# Fitting an antibody to a helical surface of protein kinase N2

How does an antibody grip a surface where flexible, oily methionines lie among charged lysines and aspartates? Covering nonpolar atoms is generally favorable, but stripping water from a charge is costly unless a partner takes its place. That was the problem posed by a largely helical site on the REM-1 domain of serine/threonine-protein kinase N2 from zebrafish, Danio rerio.

The target sequence was: DTPKSETRMSTNSNRLAALKKQADIELKVKQGAEDMIQMYSNGSSKDRKLLAAAQQMLQDSKTKIEFIRMQILKASQTSEI

The starting antibody Fv was: VH: QVQLQQSGPRLVRPSQTLSLTCAISGDSISKTLAAWSWIRQSPSRGLEWLGRTLYLNEWVNDYAVSVKSRITVNPDTSRNQFTLQLNSVTPEDTALYYCARTGPDYPKPPHGPFQYWGQGTLVTVSS VL: QSALTQPASVSGSPGQSITISCTGTSSVVRYLNYVNWYQQHPDKAPKVLLYEVSKRPSGVSSRFSGSKSGNTASLTISGLQAEDQADYHCSSVDNDHDIVFGGGTKLTVL

Computed backbone of the complex, before any changes:
């Protein structure tokens, strides 16, 4: 019925919006890690820890982005029903 | 709203350790890409960045070359605060000390800008 | 021997445009794309005006603009107002990847 459809669409729309916001944030984290890697790749020994941490953060960010994109896909399938 | 509140002594004797605390409210010290710095200001040297701590899958410290032998910046996640310890101080360490945060509100948080600042603590190093 | 050199003072009249320079030595010239600008009124902490040379945070007047040419970043204040009287600092990153500040510029509005 219309009330259930609007409630379901509104709830799913809010979830989709939240997931897209999470994805935007994580893309900025990924870009930040890439910028750090570029900056510190030519650095001194004091930068080795920062470079290693940025490299790990880049890998973790890629994994989180993939997970968020799967959740967006799931939310989109529910909306199409 | 993020706020930084500083505390610590205002007089320190030469050769002792200067210790300051910066308490954070309105956000977590562990926020991704946030970096937590100490900066000081004096008439003779202007603004000087001293160092920072930041969380990049682990806590990492990054200290200015000029003070790296004497400085420690420690996060305290349980109290949501971070501290400055500057060893073996001299009168040249007399300054207005600020804590400050970069990121993640800007695209390249690890290198600036400093958007949030504490209120400042004037520390005098004198006998 | 600051890695970023600013004039000690500049002055202007209300309504004029003024420019404050920030010139990098060889130790910072590679990182002038990371220049930030701060405004500091007496007894206050610095406030960010610009980041990454020319980007303006929300809430900062469009009268503040930035540019870079060669080894020099510049802050331009158009339509100068009395409240613009303050100290102005540039900052960047040096070859050791330390965050460094210029010596500061006192702007006087006459």
């Amino acid at each position: 019925d219309t009330p259930k459809s609007e409630t379901r669409m509104s709830t799913n729309s809010n979830r989709l919006a939240a997931l897209k916001k999470q994805a935007d944030i994580e893309l900025k984290v990924k870009q930040g890690a890439e910028d750090m890697i570029q900056m510190y790749s030519n650095g001194s020994s004091k930068d080795r820890k920062l470079l290693a941490a940025a490299q790990q953060m880049l890998q973790d960010s890629k994994t989180k982005i993939e997970f968020i994109r799967m959740q967006i896909l799931k939310a989109s399938q529910t909306s199409e029903i | 709203q993020v706020q930084l509140q500083q505390s610590g002594p205002r007089l320190v004797r030469p050769s002792q350790t200067l210790s300051l605390t910066c308490a954070i409210s309105g956000d977590s010290i562990s926020k991704t890409l946030a970096a937590w710095s100490w900066i000081r200001q004096s008439p003779s040297r202007g603004l000087e960045w001293l160092g920072r701590t930041l969380y990049l899958n682990e806590w990492v410290n990054d200290y200015a070359v000029s003070v790296k032998s004497r400085i420690t910046v420690n996060p305290d996640t349980s109290r949501n605060q971070f501290t400055l310890q500057l060893n073996s101080v001299t009168p040249e360490d007399t300054a207005l000390y600020y804590c400050a945060r970069t990121g993640p509100d800007y695209p390249k948080p690890p290198h600036g800008p400093f958007q949030y600042w504490g209120q400042g603590t004037l520390v005098t190093v004198s006998s | 021997q600051s890695a970023l050199t600013q004039p000690a003072s500049v002055s202007g009249s209300p309504g004029q445009s003024i420019t404050i320079s920030c010139t990098g030595t060889s130790s910072v010239v590679r990182y002038l794309n990371y220049v930030n600008w701060y405004q500091q009124h007496p007894d206050k902490a610095p406030k960010v005006l610009l980041y990454e040379v020319s980007k303006r945070p929300s809430g900062v007047s469009s009268r503040f603009s930035g540019s870079k040419s060669g080894n020099t970043a510049s802050l331009t204040i158009s339509g100068l107002q009395a409240e613009d009287q303050a100290d102005y600092h540039c900052s960047s990153v040096d070859n050791d990847h330390d965050i460094v500040f210029g010596g500061g510029t006192k702007l006087t509005v006459l």

All structures and binding effects here were predicted by computation, and none was measured in an experiment. H: marks the antibody's heavy chain and L: its light chain, while target residues have no prefix. Numbering runs sequentially along each chain and follows no antibody convention.

In each round, a script made substitutions in the current lead, the best design so far. We began with an Fv that could not be placed confidently on the target.

## Round 1

H:proline 110 to isoleucine and L:aspartate 96 to tryptophan, in the binding loops CDR-H3 and CDR-L3, were together predicted to be neutral. Both added nonpolar bulk, but the binding geometry stayed uncertain, leaving no contacts to interpret. The starting design remained the current lead.

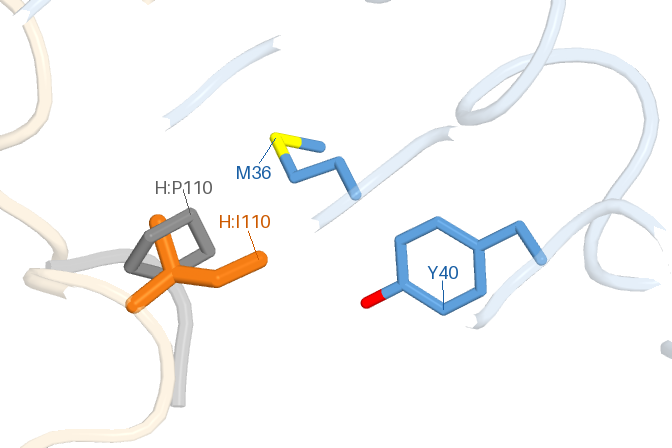
H:proline 110 to isoleucine is shown with target Met36 and Tyr40, with the old side chain gray, the new one orange and the target residues blue. The close-ups each come from a single predicted structure, whose polar contacts are dashed; a bond that most other predictions lack is treated as absent in the text.

## Round 2

In CDR-L3, L:histidine 97 to leucine left predicted binding about the same. Trading a polar ring for a branched hydrocarbon produced no reliable model of the complex, and the substitution was dropped.

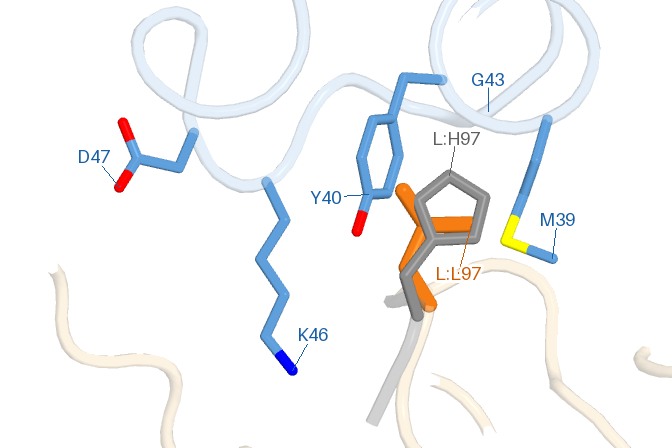
L:histidine 97 to leucine is shown with target Met39, Tyr40, Gly43, Lys46 and Asp47.

## Round 3

H:asparagine 57 to serine, in CDR-H2, came with L:histidine 97 to asparagine. The pair was predicted to improve binding, and both were carried forward.

Now we had an interface to look at. H:Ser57 hydrogen-bonded to the backbone of target Ala53 and rested against Gln56. L:Asn97 lay against Met39 and hydrogen-bonded to its backbone and to Asp47. Short polar side chains plausibly helped fix the antibody's position, since hydrogen bonds demand particular distances and directions. Neither substitution could be credited alone.

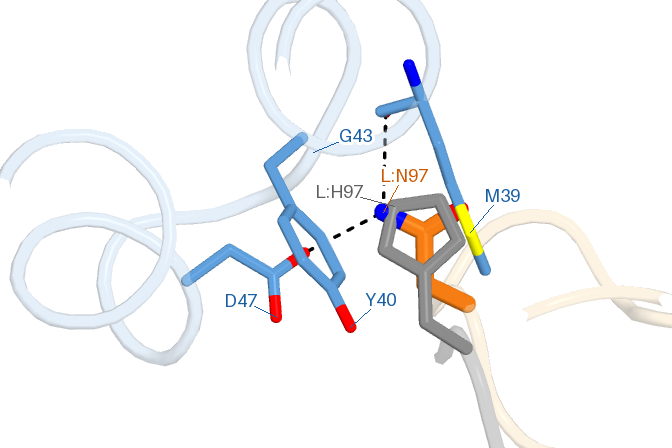
L:histidine 97 to asparagine is shown with target Met39, Tyr40, Gly43 and Asp47.

## Round 4

Combining H:serine 57 to histidine with L:tyrosine 31 to leucine, in CDR-L1, was predicted to be deleterious. H:His57 touched Ala53 and Gln56 but lacked serine's backbone hydrogen bond. L:Tyr31 had only grazed Met39, and leucine found no lasting partner. Either change may have outweighed the packing gained elsewhere, and neither was kept.

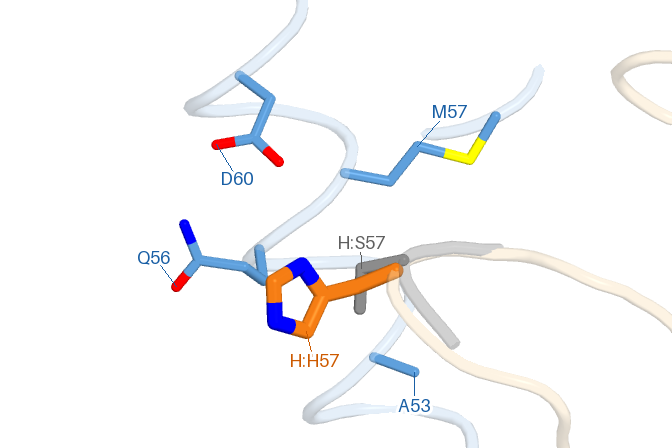
H:serine 57 to histidine is shown with target Ala53, Gln56, Met57 and Asp60.

## Round 5

H:leucine 56 to valine in CDR-H2, with H:histidine 111 to tyrosine in CDR-H3, was predicted to impair binding. H:Leu56 had covered a nonpolar patch formed by target Met36, Ala53, Ala54 and Met57, while H:His111 had leaned on Met39. Afterward, the antibody could no longer be positioned reliably. Valine may have been too short for the patch, or tyrosine too large for its place. We kept the current lead.

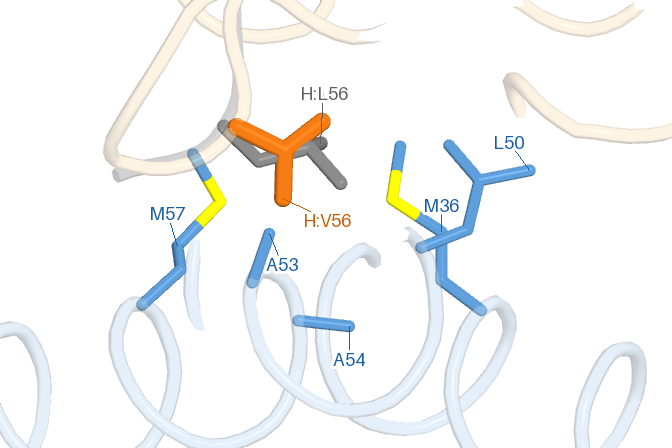
H:leucine 56 to valine is shown with target Met36, Leu50, Ala53, Ala54 and Met57.

## Round 6

Next came H:serine 57 to asparagine and H:proline 110 to glycine, a pair predicted to be neutral and not retained. The restored asparagine exchanged serine's contacts for packing against target Met57 and a hydrogen bond to Asp60. Glycine gave up proline's hold on Met36 and Met39, merely brushing the latter. New contacts from CDR-H1 and CDR-L1 may have offset that loss.

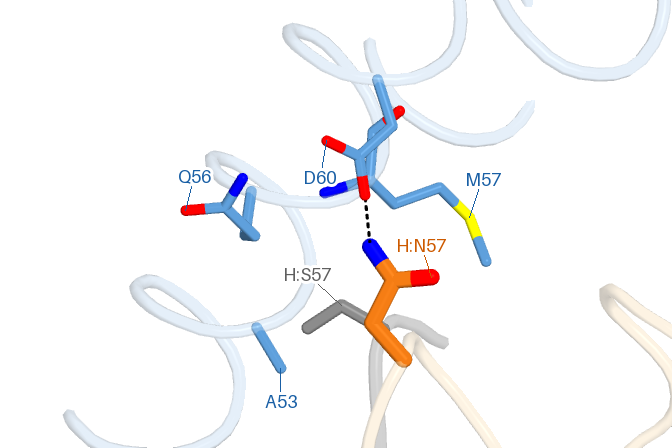
H:serine 57 to asparagine is shown with target Ala53, Gln56, Met57 and Asp60.

## Round 7

On its own, H:proline 109 to phenylalanine in CDR-H3 was predicted to be beneficial, and it joined the current lead.

Proline had touched Met36, whereas phenylalanine covered both Met36 and Gly32. Consider what a glycine does to a helix: having no side chain, it leaves a shallow hollow where a flat ring can lie. That fit, beside a pliable methionine, probably explained the gain. The surroundings shifted too. H:Leu33 moved from Gly32 and Met57 to Lys28 and Val29, and H:His111 reached Tyr40.

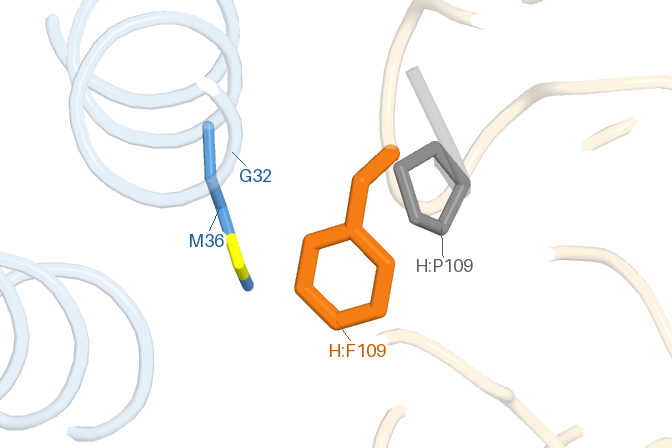
H:proline 109 to phenylalanine is shown with target Gly32 and Met36.

## Round 8

H:phenylalanine 109 to tyrosine, paired with L:arginine 30 to histidine in CDR-L1, was predicted to impair binding. Tyrosine stayed on Gly32 but lost Met36, perhaps because accommodating its hydroxyl displaced the ring. L:His30 lost arginine's faint touch on Asn42, and elsewhere the hydrogen bond from H:Arg52 to Tyr40 disappeared. A new salt bridge between H:Asp105 and Lys28 apparently did not compensate. Both substitutions were discarded, with their separate effects unresolved.

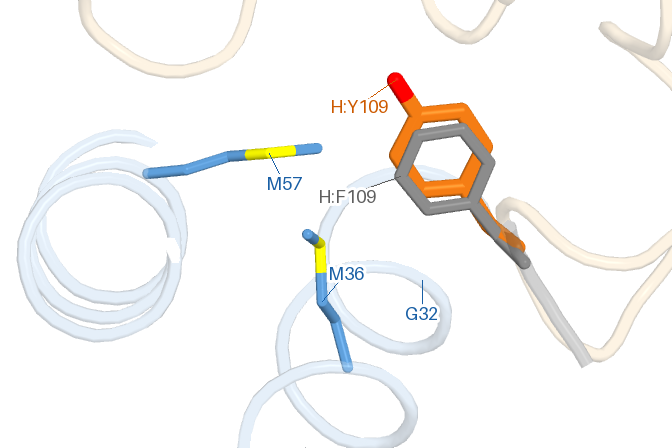
H:phenylalanine 109 to tyrosine is shown with target Gly32, Met36 and Met57.

## Round 9

In CDR-H1, H:leucine 33 to methionine was predicted to be deleterious. Leucine had contacted Lys28 and Val29, but methionine held only Val29, and H:Phe109 slipped off Gly32. A branched side chain may have fitted better against the valine and the lysine's hydrocarbon stem. Although the variant gained a salt bridge from H:Lys108 to Asp35, leucine stayed.

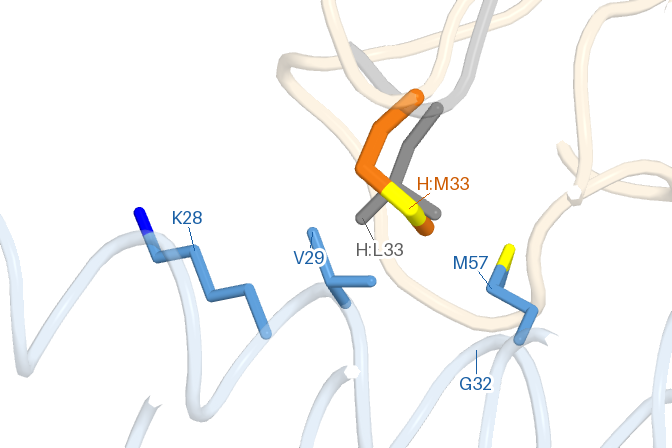
H:leucine 33 to methionine is shown with target Lys28, Val29, Gly32 and Met57.

## Round 10

The prediction for L:aspartate 96 to tyrosine was neutral, so the current lead stood. Aspartate had hydrogen-bonded to Lys46 through its own backbone, while tyrosine lay against Ser44 instead. This looked like an even trade, and it suggested that the negative charge here was dispensable.

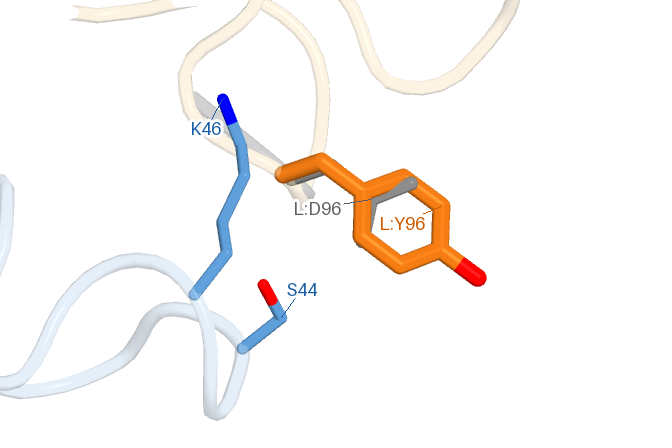
L:aspartate 96 to tyrosine is shown with target Ser44 and Lys46.

## Round 11

Changing H:leucine 56 to methionine was predicted to impair binding, and leucine was retained. Methionine preserved the contacts with Met36, Ala53 and Met57 and even added Ala54, so local packing did not explain the result. Nearby, however, H:Arg52 lost its hydrogen bond to Tyr40 and H:Ser57 left Gln56, while other polar contacts formed. The longer, more flexible chain may have unsettled its neighbors.

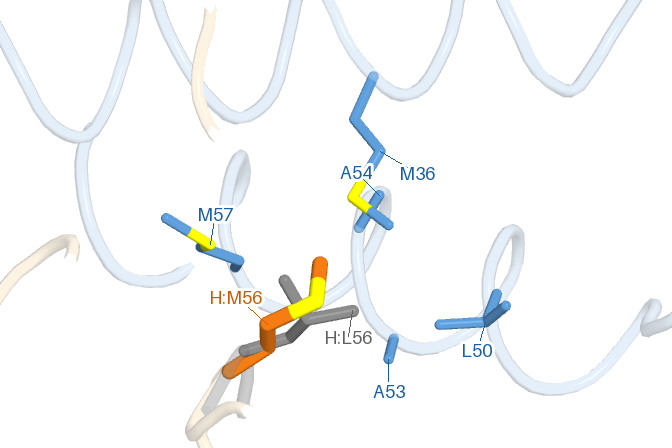
H:leucine 56 to methionine is shown with target Met36, Leu50, Ala53, Ala54 and Met57.

## Round 12

H:serine 57 to phenylalanine was predicted to be deleterious and was set aside. The ring touched Gln56, as serine had, without finding another partner. Meanwhile H:Phe109 lost Gly32 and L:Val93 lost Met39. Taken with the histidine of round 4, this suggested that a bulky ring here disturbed the antibody's seating.

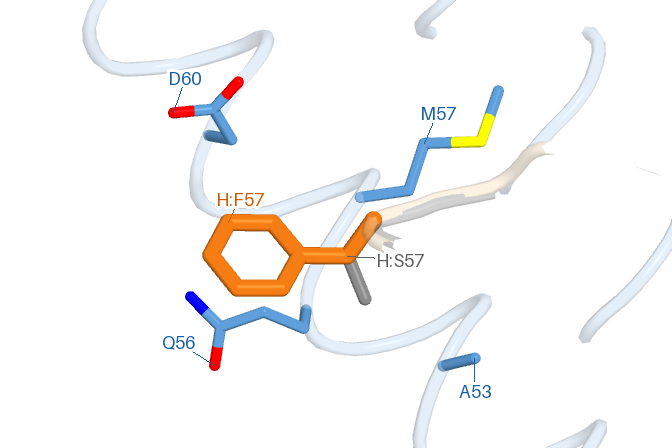
H:serine 57 to phenylalanine is shown with target Ala53, Gln56, Met57 and Asp60.

## Round 13

Two CDR-L3 substitutions, L:valine 93 to leucine and L:asparagine 97 to aspartate, were predicted to impair binding severely. Leucine touched Met39 just as valine had. L:Asp97 lay against Tyr40 and Lys46 but lost asparagine's hydrogen bond to Asp47, and H:Asp62 lost its bond to Tyr40.

An amide can donate a hydrogen bond to a carboxylate, whereas a second carboxylate repels it. That was a plausible cause, although the larger leucine could have contributed. Neither substitution was kept.

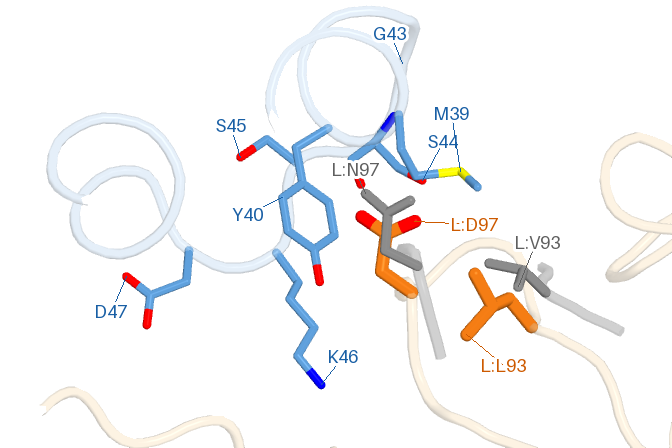
L:asparagine 97 to aspartate and L:valine 93 to leucine are shown with target residues including Met39, Tyr40, Lys46 and Asp47.

## Round 14

For H:phenylalanine 109 to threonine, the predicted effect was strongly deleterious. Without the ring that had spanned Gly32 and Met36, the complex had no dependable geometry. Small, polar threonine presumably could not cover that surface, and phenylalanine remained.

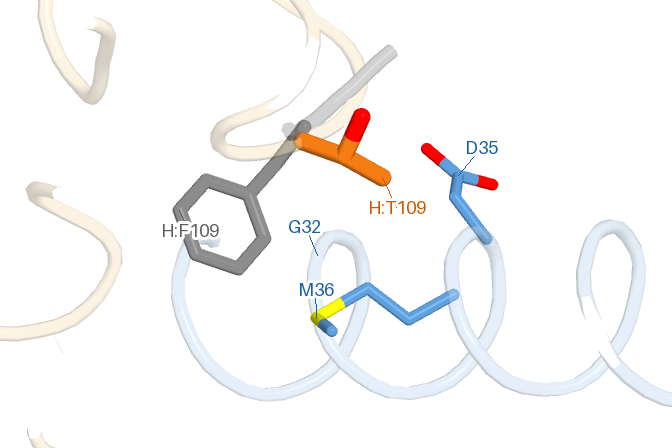
H:phenylalanine 109 to threonine is shown with target Gly32, Asp35 and Met36.

## Round 15

H:histidine 111 to leucine and L:asparagine 97 to histidine were jointly predicted to be neutral. Leucine kept Met39 but released Tyr40. The restored L:His97 touched both and hydrogen-bonded to Asp47 and the Met39 backbone. Histidine, like asparagine, can donate hydrogen bonds, which may explain why it was tolerated. The current lead did not change.

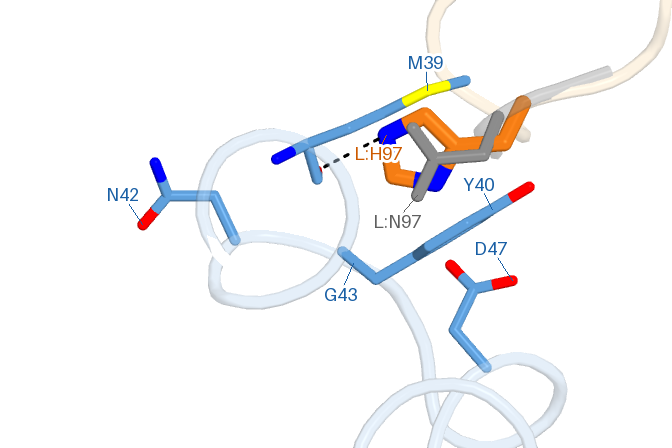
L:asparagine 97 to histidine is shown with target Met39, Tyr40, Asn42, Gly43 and Asp47.

## Round 16

In CDR-H2, H:glutamate 58 to lysine and H:asparagine 61 to methionine made little predicted difference and were not adopted. Glutamate had only skimmed Lys49, and lysine made no persistent contact. Methionine, like asparagine, scarcely reached Leu50, so both positions seemed peripheral. Elsewhere, new hydrogen bonds from L:Asn95 to Ser44 may have balanced the loss of the bond between L:Asn97 and Asp47.

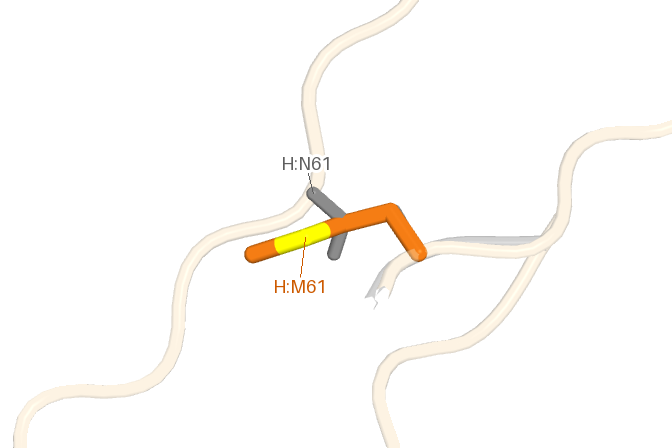
H:asparagine 61 to methionine is shown with no target residue near enough to be drawn.

## Round 17

H:proline 110 to glycine, this time with L:aspartate 96 to serine, was predicted to improve binding, and both were kept. Proline had pressed on Met36, while glycine only brushed Met36 and Met39. Serine preserved the backbone hydrogen bond to Lys46. Around them, H:Lys108 gained a salt bridge to Asp35, H:Leu56 reached Ala54 and L:Arg30 settled against Asn42, although some packing on Met39 and Tyr40 was lost.

Glycine may have let CDR-H3 adjust, and serine may have helped by removing a negative charge from the loop facing Asp47. Neither was tested alone, so the credit belonged to the pair.

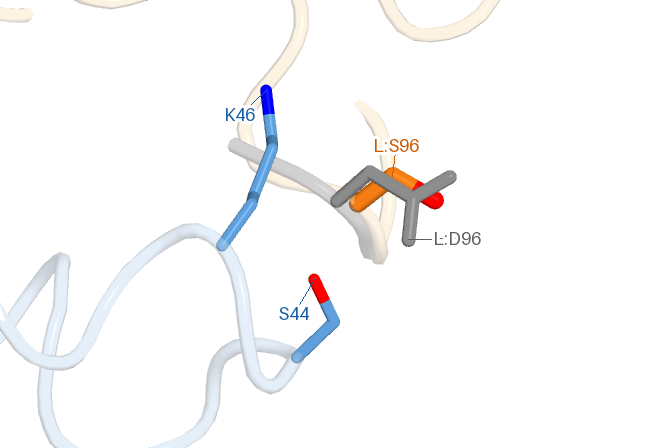
L:aspartate 96 to serine is shown with target Ser44 and Lys46.

## What this target wants from a binder

The best design overall came from round 17: VH: QVQLQQSGPRLVRPSQTLSLTCAISGDSISKTLAAWSWIRQSPSRGLEWLGRTLYLSEWVNDYAVSVKSRITVNPDTSRNQFTLQLNSVTPEDTALYYCARTGPDYPKFGHGPFQYWGQGTLVTVSS VL: QSALTQPASVSGSPGQSITISCTGTSSVVRYLNYVNWYQQHPDKAPKVLLYEVSKRPSGVSSRFSGSKSGNTASLTISGLQAEDQADYHCSSVDNSNDIVFGGGTKLTVL

It carried H:Ser57, H:Phe109, H:Gly110, L:Ser96 and L:Asn97. Its predicted binding was far better than that of the start, with moderate confidence in the modelled interface.

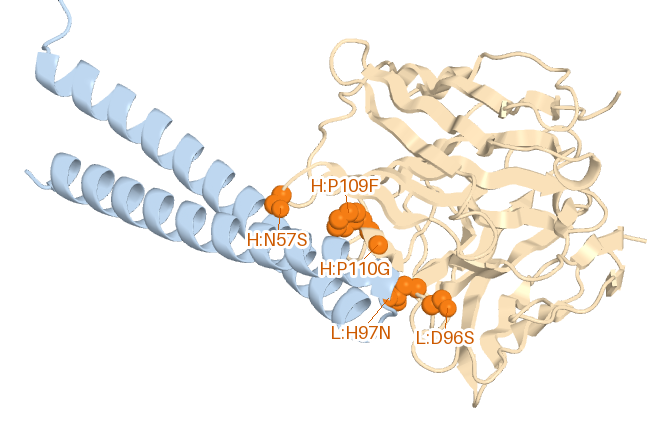
The whole final complex is shown with the target pale blue, the binder pale orange and the side chains that differ from the start as orange spheres.

The predictions favored closely fitted nonpolar side chains over the target's methionines. The clearest case was phenylalanine at H:109, lying across Gly32 and Met36. Leucine was preferred to methionine both at H:56, on the alanine and methionine patch, and at H:33, beside Lys28 and Val29. H:His111 and L:Val93 covered Met39.

Around that core, they favored a small polar residue at H:57, near the Ala53 backbone, and a hydrogen-bond donor at L:97, facing Asp47. Glycine at H:110 and serine at L:96 were favored together. H:Arg52 and the framework residue H:Asp62 hydrogen-bonded to Tyr40, H:Asp62 and L:Asp98 paired with Lys46, and H:Lys108 paired with Asp35, although those antibody positions were never varied.

The predictions argued against threonine at H:109 and phenylalanine at H:57. Less certainly, because each came with a second substitution, they also disfavored tyrosine at H:109, valine at H:56, histidine at H:57 and a negative charge at L:97, opposite the target's own aspartate.